Our target is the bacterial large ribosomal subunit protein uL24: MAQRKLHVKIGDHVLVLSGKDKGKKGEILQVFVGKERAIVEGVNFITKHTRPDPQTQQGGVVEIEGTVHVSNLKVVCPRTDKPVRTKQRVVEKEVGGRKRIFRERISVVDNESVERTS

We start from this 90-residue minibinder: GLYDGYMRKKRYKNMIKYFFRYKDKAVFLQVLKNGLIVLYVADPETIFPFAAFGKKNLETALRLIEKVFEKYKDPEFKKFLKERAKEIFQ

Predicted complex (target, then binder):
Amino acid sequence: MAQRKLHVKIGDHVLVLSGKDKGKKGEILQVFVGKERAIVEGVNFITKHTRPDPQTQQGGVVEIEGTVHVSNLKVVCPRTDKPVRTKQRVVEKEVGGRKRIFRERISVVDNESVERTS
Amino acid sequence: GLYDGYMRKKRYKNMIKYFFRYKDKAVFLQVLKNGLIVLYVADPETIFPFAAFGKKNLETALRLIEKVFEKYKDPEFKKFLKERAKEIFQ
Repeated sequence: MAQRKLHVKIGDHVLVLSGKDKGKKGEILQVFVGKERAIVEGVNFITKHTRPDPQTQQGGVVEIEGTVHVSNLKVVCPRTDKPVRTKQRVVEKEVGGRKRIFRERISVVDNESVERTS
Repeated sequence: GLYDGYMRKKRYKNMIKYFFRYKDKAVFLQVLKNGLIVLYVADPETIFPFAAFGKKNLETALRLIEKVFEKYKDPEFKKFLKERAKEIFQ
């Protein structure tokens, strides 16, 4: 629970490592930390049968992105568009005149940040 | 604004998917070729995204947004969603 730290964050581009979507890339749209799952754009579409809306009597079949366990995801480097392993780098910054400690993820290949600014 | 930078429209075989971010929430509005819409909201604190289904029109979209309001009790979020729905269905 409290000590859980995931290697992926919202906004990352990731490669799917296994399953029916193996080899697909997509942006992480949401992360469920307690379940270690994420919603990745375009990945793991699941089919749901809807019940008719009482107002319109309309129902049918819909597809939504299901969740993917983060162990099946690898961060894609923003510079090379290749999957890379990451490690953390401690960065000290002054914010409002105070020193603050930040952690950023860097590629083990080139030691450059893989954080995506938004 | 923030929603401008995070709004995405993507076409799939059977749908057009609109994605928005509102604070820590990911919002998906899917407009399906079969005449349905799916509105679902994912936030980092819940196990399951909120999802609601209905016919493809503005009136239904607004009704689904009221269900989102019942869950989140956030008038600004409701206003945000209504504005997006009007843009999509007008």

Let's look at the site, which is mostly strands and loops. The binder's strands lay F19, F28, V38 and Y40 across hydrophobic target residues L29, I39, V62 and I64. Charges pair up too: binder K17 with target E65, and binder R63 with target D53. From here on, residues are the binder's unless I assign them to the target.

Every structure and outcome comes from computation, and none from a lab measurement.

## Design 1: D43S

D43, in the fourth strand, just grazes target F32. Per the model, D43S probably leaves affinity about the same. Serine keeps that faint contact, which suggests the charge contributes little. We stay with the starting design.

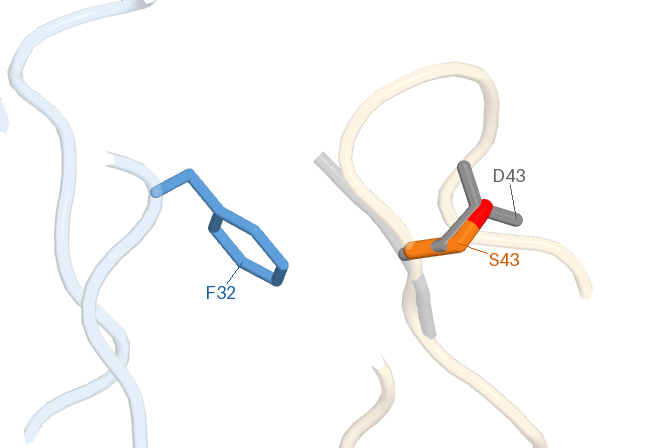
D43S near target F32, with the old binder laid onto the new pose, the old side chain gray, the new one orange and target residues blue. Each close-up shows one of several predicted models, with close polar atoms joined by dashes; the text follows the consensus of the predictions, so the two can differ.

## Design 2: K25Q and L36M

K25, in the third strand, brushes target Q30, while L36, in the fourth, brushes target Q58 and V62. Predicted affinity for this pair is compromised. The model cannot place the variant reliably, so I can't say which replacement is responsible. We keep neither.

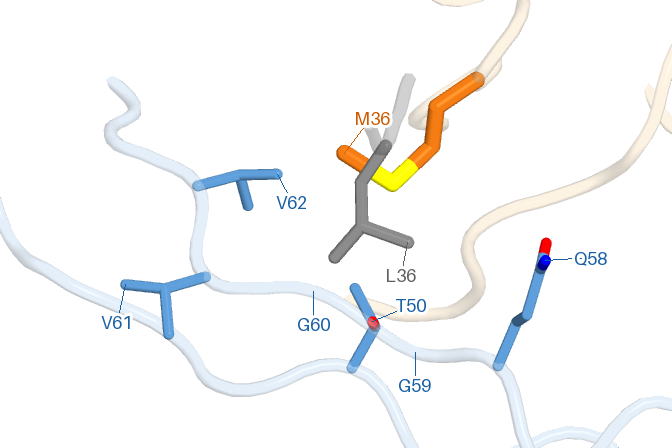
L36M with target T50 and the stretch from Q58 to V62.

## Design 3: D43H and T60S

We return to D43, beside target F32, and also replace T60, a helix residue lightly touching target D53. Once both replacements are introduced, the design becomes a much weaker binder in the prediction. Its pose is uncertain. Serine is tolerated at 43, so losing the aspartate seems an unlikely cause, but we can't separate the histidine from T60S.

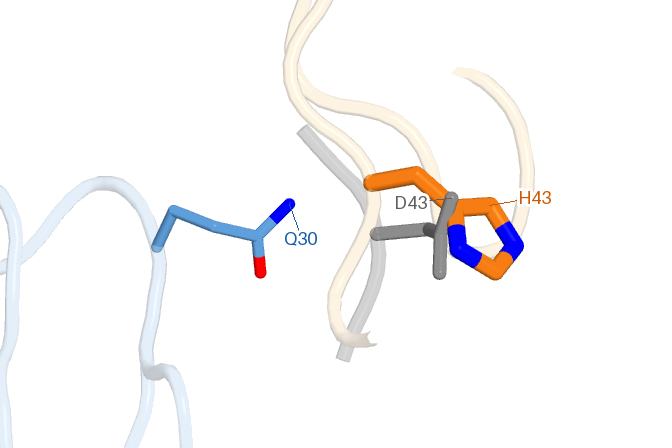
D43H with target Q30.

## Design 4: R21L

R21, in the second strand, rests against target I10 and hydrogen-bonds to the backbone of target L29. Adding R21L should make binding far weaker. We have no trustworthy pose, but a leucine side chain cannot donate that hydrogen bond, which is a plausible reason.

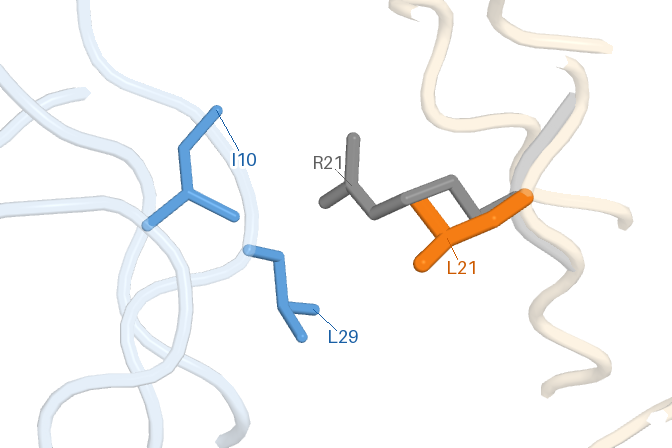
R21L laid onto the earlier design's pose, with target I10 and L29.

## Design 5: N34L

N34 sits in a loop and makes no consistent contact with the target. With N34L, binding is expected to decrease sharply relative to the best design so far. No reliable pose emerges, and contacts don't explain the loss. Asparagine often supports tight turns, so perhaps the loop's shape depends on it.

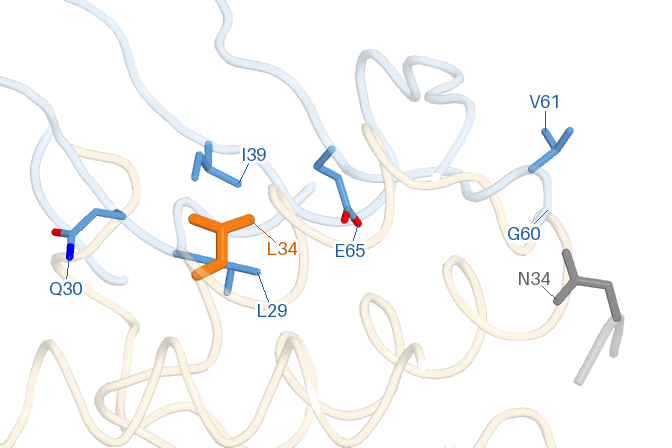
N34L laid onto the earlier design's pose, with target residues including G60 and V61.

## Design 6: M15A

M15, in the second strand, has no regular partner on the target. Per the model, M15A probably does not alter affinity. Alanine finds no partner either, so the longer side chain seems dispensable. With nothing gained, we retain methionine.

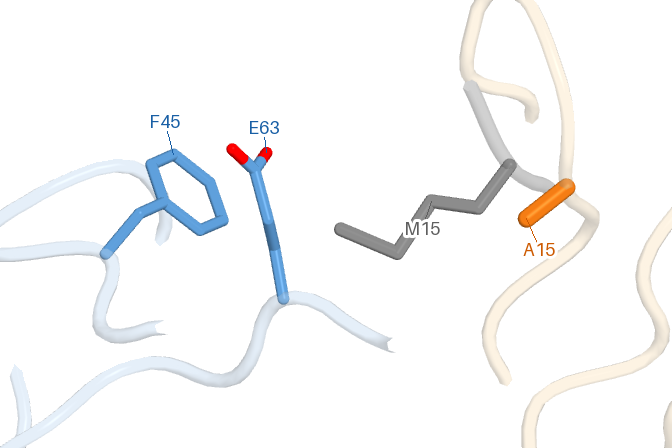
M15A with target F45 and E63.

## Design 7: R21E and D24F

Here we replace R21, which contacts target I10 and L29, along with D24, a loop residue grazing target Q30. Modelled affinity is severely compromised, and the pose is unresolved. Glutamate, like leucine, cannot supply arginine's hydrogen bond to the backbone, though D24F may share the blame.

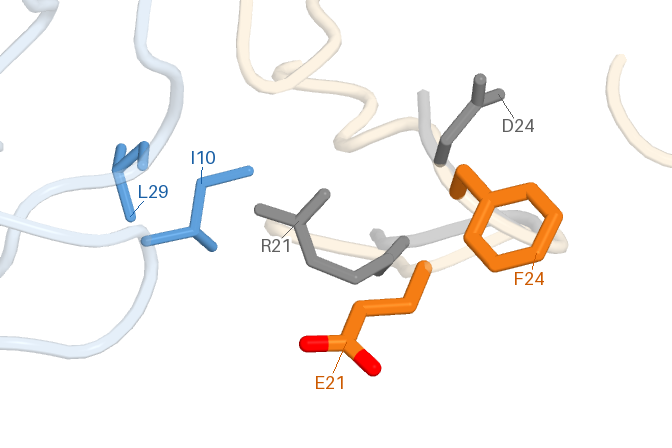
R21E and D24F laid onto the earlier design's pose, with target I10 and L29.

## Design 8: N34I

Back to N34, the loop residue without a steady target contact. Once N34I is introduced, we get a far weaker predicted binder, again with no dependable pose. Two hydrophobic replacements now behave alike, which suggests this loop needs asparagine's polarity or backbone preferences. The starting sequence is still the best design so far.

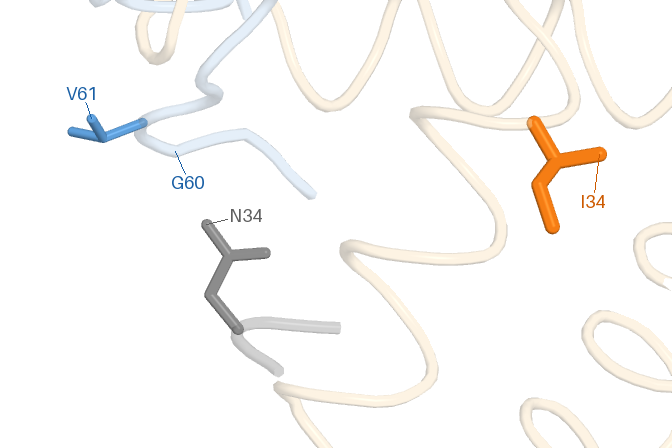
N34I laid onto the earlier design's pose, with target G60 and V61.

## Design 9: T46E

T46, in the fifth strand, makes no lasting contact with the target. Adding T46E should, by the model, make binding much tighter.

The glutamate itself only skims target F32 and K35, but notice its neighbors. E45 gains a backbone hydrogen bond with target K35, and I47 settles against target F32 and I39. My reading is that a negative charge near the target's lysine helps draw this whole segment in. We carry T46E forward.

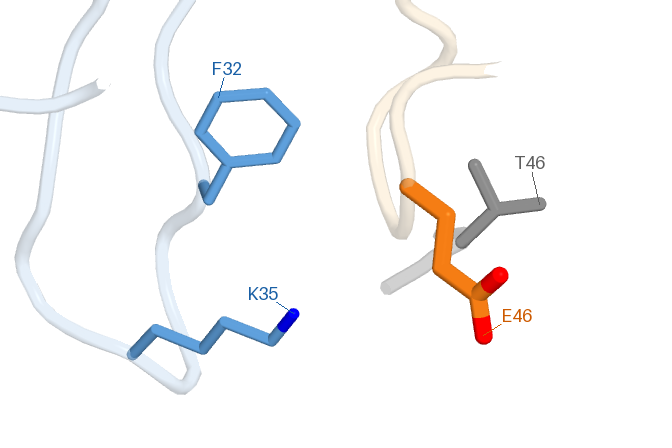
T46E with target F32 and K35, the old binder laid onto the new pose.

## Design 10: K9I and P49I

Neither K9, in the first strand, nor P49, in the fifth, steadily touches the target. With isoleucine at both, binding is expected to increase relative to the best design so far.

I49 now leans on target K48, while I9 still has no partner. Isoleucine suits a strand better than proline and can pack along a lysine's hydrocarbon stem. That offers an explanation, but neither replacement is tested alone. Both go forward.

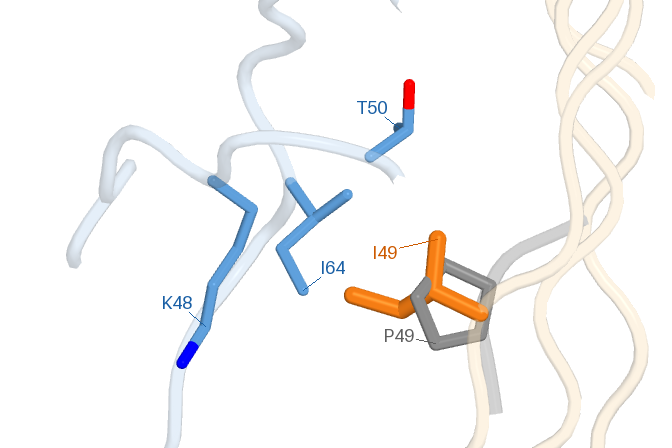
P49I with target K48, T50 and I64.

## Design 11: A52G and R63K

A52, in the fifth strand, grazes target D53. R63, on the helix, forms a salt bridge with that aspartate and both hydrogen-bonds to and lies against target Q55. Per the model, this pair probably leaves affinity about where it is.

Yet neither new residue holds a target contact, and K10 loses its salt bridge with target E41. The contacts don't explain the tie. We keep A52 and R63.

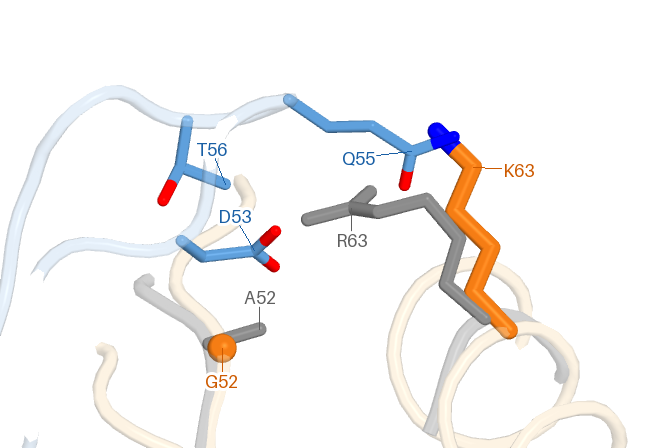
R63K and A52G with target D53, Q55 and T56.

## Design 12: K10R

In the best design so far, K10 reaches from the first strand to form a salt bridge with target E41. Predicted affinity for K10R is improved.

Arginine keeps the bridge, while R8 stops packing against target E41. Arginine's broad, flat charged group may meet the carboxylate with better geometry, although the contacts alone don't establish that. We carry K10R forward.

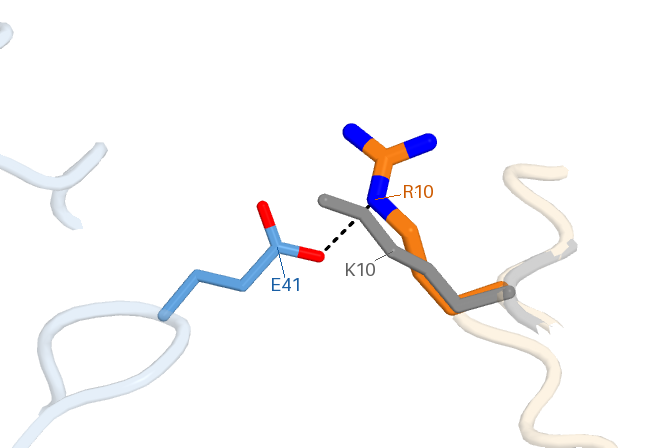
K10R with target E41.

## Design 13: R8Q and F53Q

R8, in the first strand, forms salt bridges with target E27 and E41. F53, in the fifth, lies against target loop residues T56 and G60. Adding the two glutamines is predicted to make binding weaker.

Q8 manages a hydrogen bond to target E27, and Q53 merely brushes target Q58. R10 gains packing against target E41, but L36 loses its packing with target V62. Lost charge pairing, lost aromatic surface or both could be the cause. We keep neither replacement.

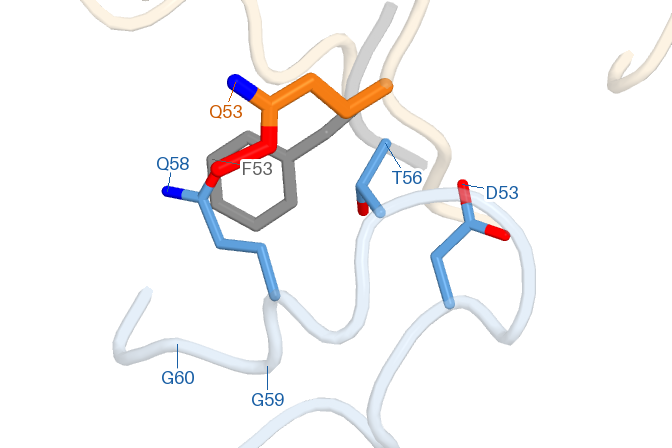
F53Q with target D53, T56, Q58, G59 and G60.

## Design 14: R21A

R21 still hydrogen-bonds to the backbone of target L29. With R21A, binding is expected to decrease relative to the best design so far.

Alanine makes no stable contact. F53 picks up target G59, but L2, F28 and L36 lose their packing with target T117, I39 and V62, respectively. Every replacement tried at 21 removes the side-chain donor, so that hydrogen bond may help hold the wider interface in register. R21 stays.

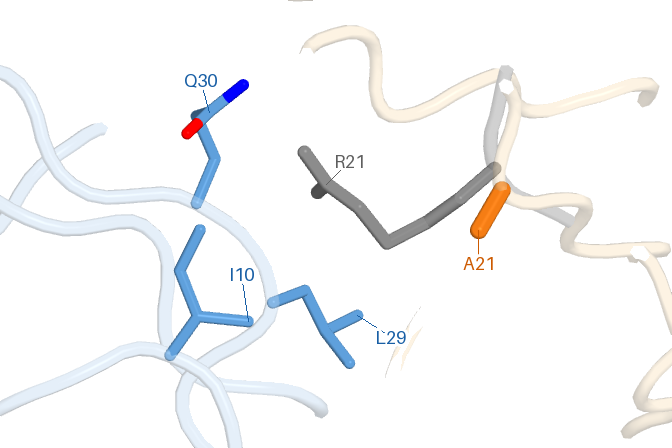
R21A with target I10, L29 and Q30.

## Design 15: A26R

A26, in the third strand, sits against target Q30. Once A26R is introduced, the design becomes a much weaker binder in the model.

Locally, arginine keeps that contact and even adds a hydrogen bond to the backbone of target L29. Elsewhere, though, L2 leaves target T117, and Y3 loses its packing with target I10 and its hydrogen bond to target E27. The larger side chain may displace the binder's N-terminal segment, costing more than it gains. We retain alanine.

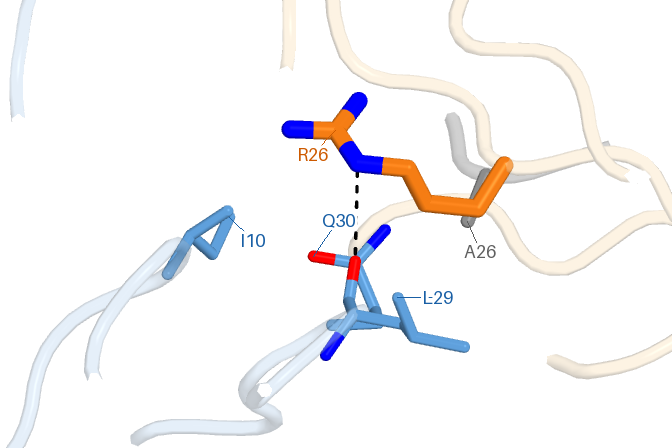
A26R with target I10, L29 and Q30.

## Design 16: Y40N and E45W

Y40, in the fourth strand, lies against target I64 and hydrogen-bonds to target E65. Loop residue E45 has its backbone hydrogen bond with target K35. Adding these replacements should make predicted binding far weaker.

There is no reliable pose to inspect. Asparagine lacks tyrosine's reach and ring, and tryptophan might disturb the loop, so either could contribute. We set both aside.

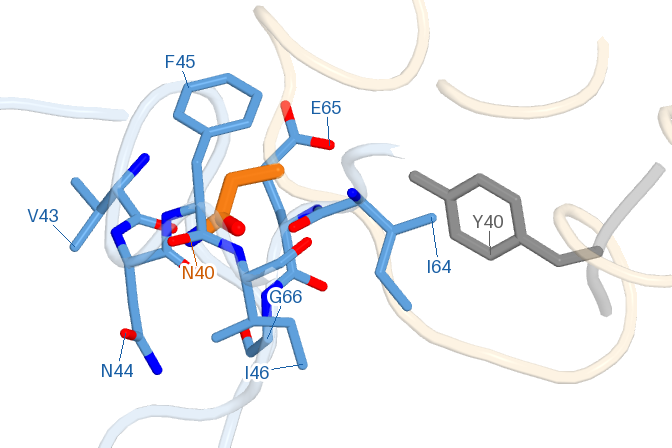
Y40N laid onto the earlier design's pose, with target residues including I64 and E65.

## What the target asks for

The best design overall is design 12, which carries K9I, K10R, T46E and P49I and is predicted to bind far better than the start. Here is its sequence: GLYDGYMRIRRYKNMIKYFFRYKDKAVFLQVLKNGLIVLYVADPEEIFIFAAFGKKNLETALRLIEKVFEKYKDPEFKKFLKERAKEIFQ

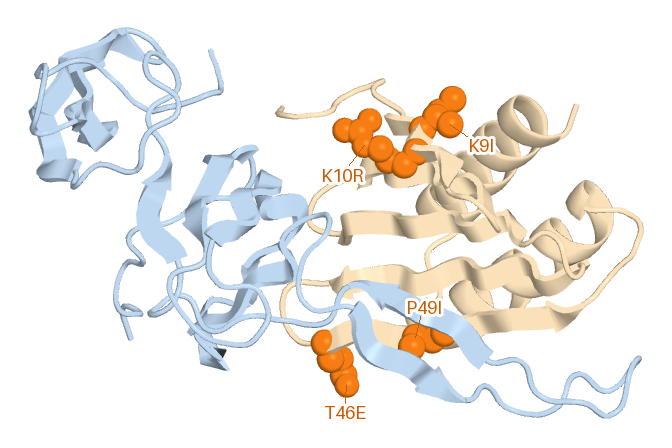
The whole final complex, with the target pale blue, the binder pale orange and side chains that differ from the start as orange spheres.

So what do the predictions favor? The confidently modelled interface has a hydrophobic center: F19 and F28 on target L29, L36 and V38 on target V62, and Y40 on target I64. Glutamate at 46 appears to help I47 extend that packing to target F32 and I39. I49 meets target K48, and aromatic F53 covers target T56 and G60, though their individual contributions are untested.

Around that center, the predictions favor positive side chains facing the target's acids: R8 and R10 at target E41, and K17 at target E65. Arginine is preferred to lysine at 10, whereas the salt bridge from R63 looks more negotiable.

They also favor keeping arginine at 21 for the backbone of target L29, a small residue at 26 and asparagine at 34. They argue against leucine or isoleucine at 34, against the paired replacements that remove Y40 or F53, and against a bulky arginine at 26, whose new hydrogen bond comes with lost contacts elsewhere.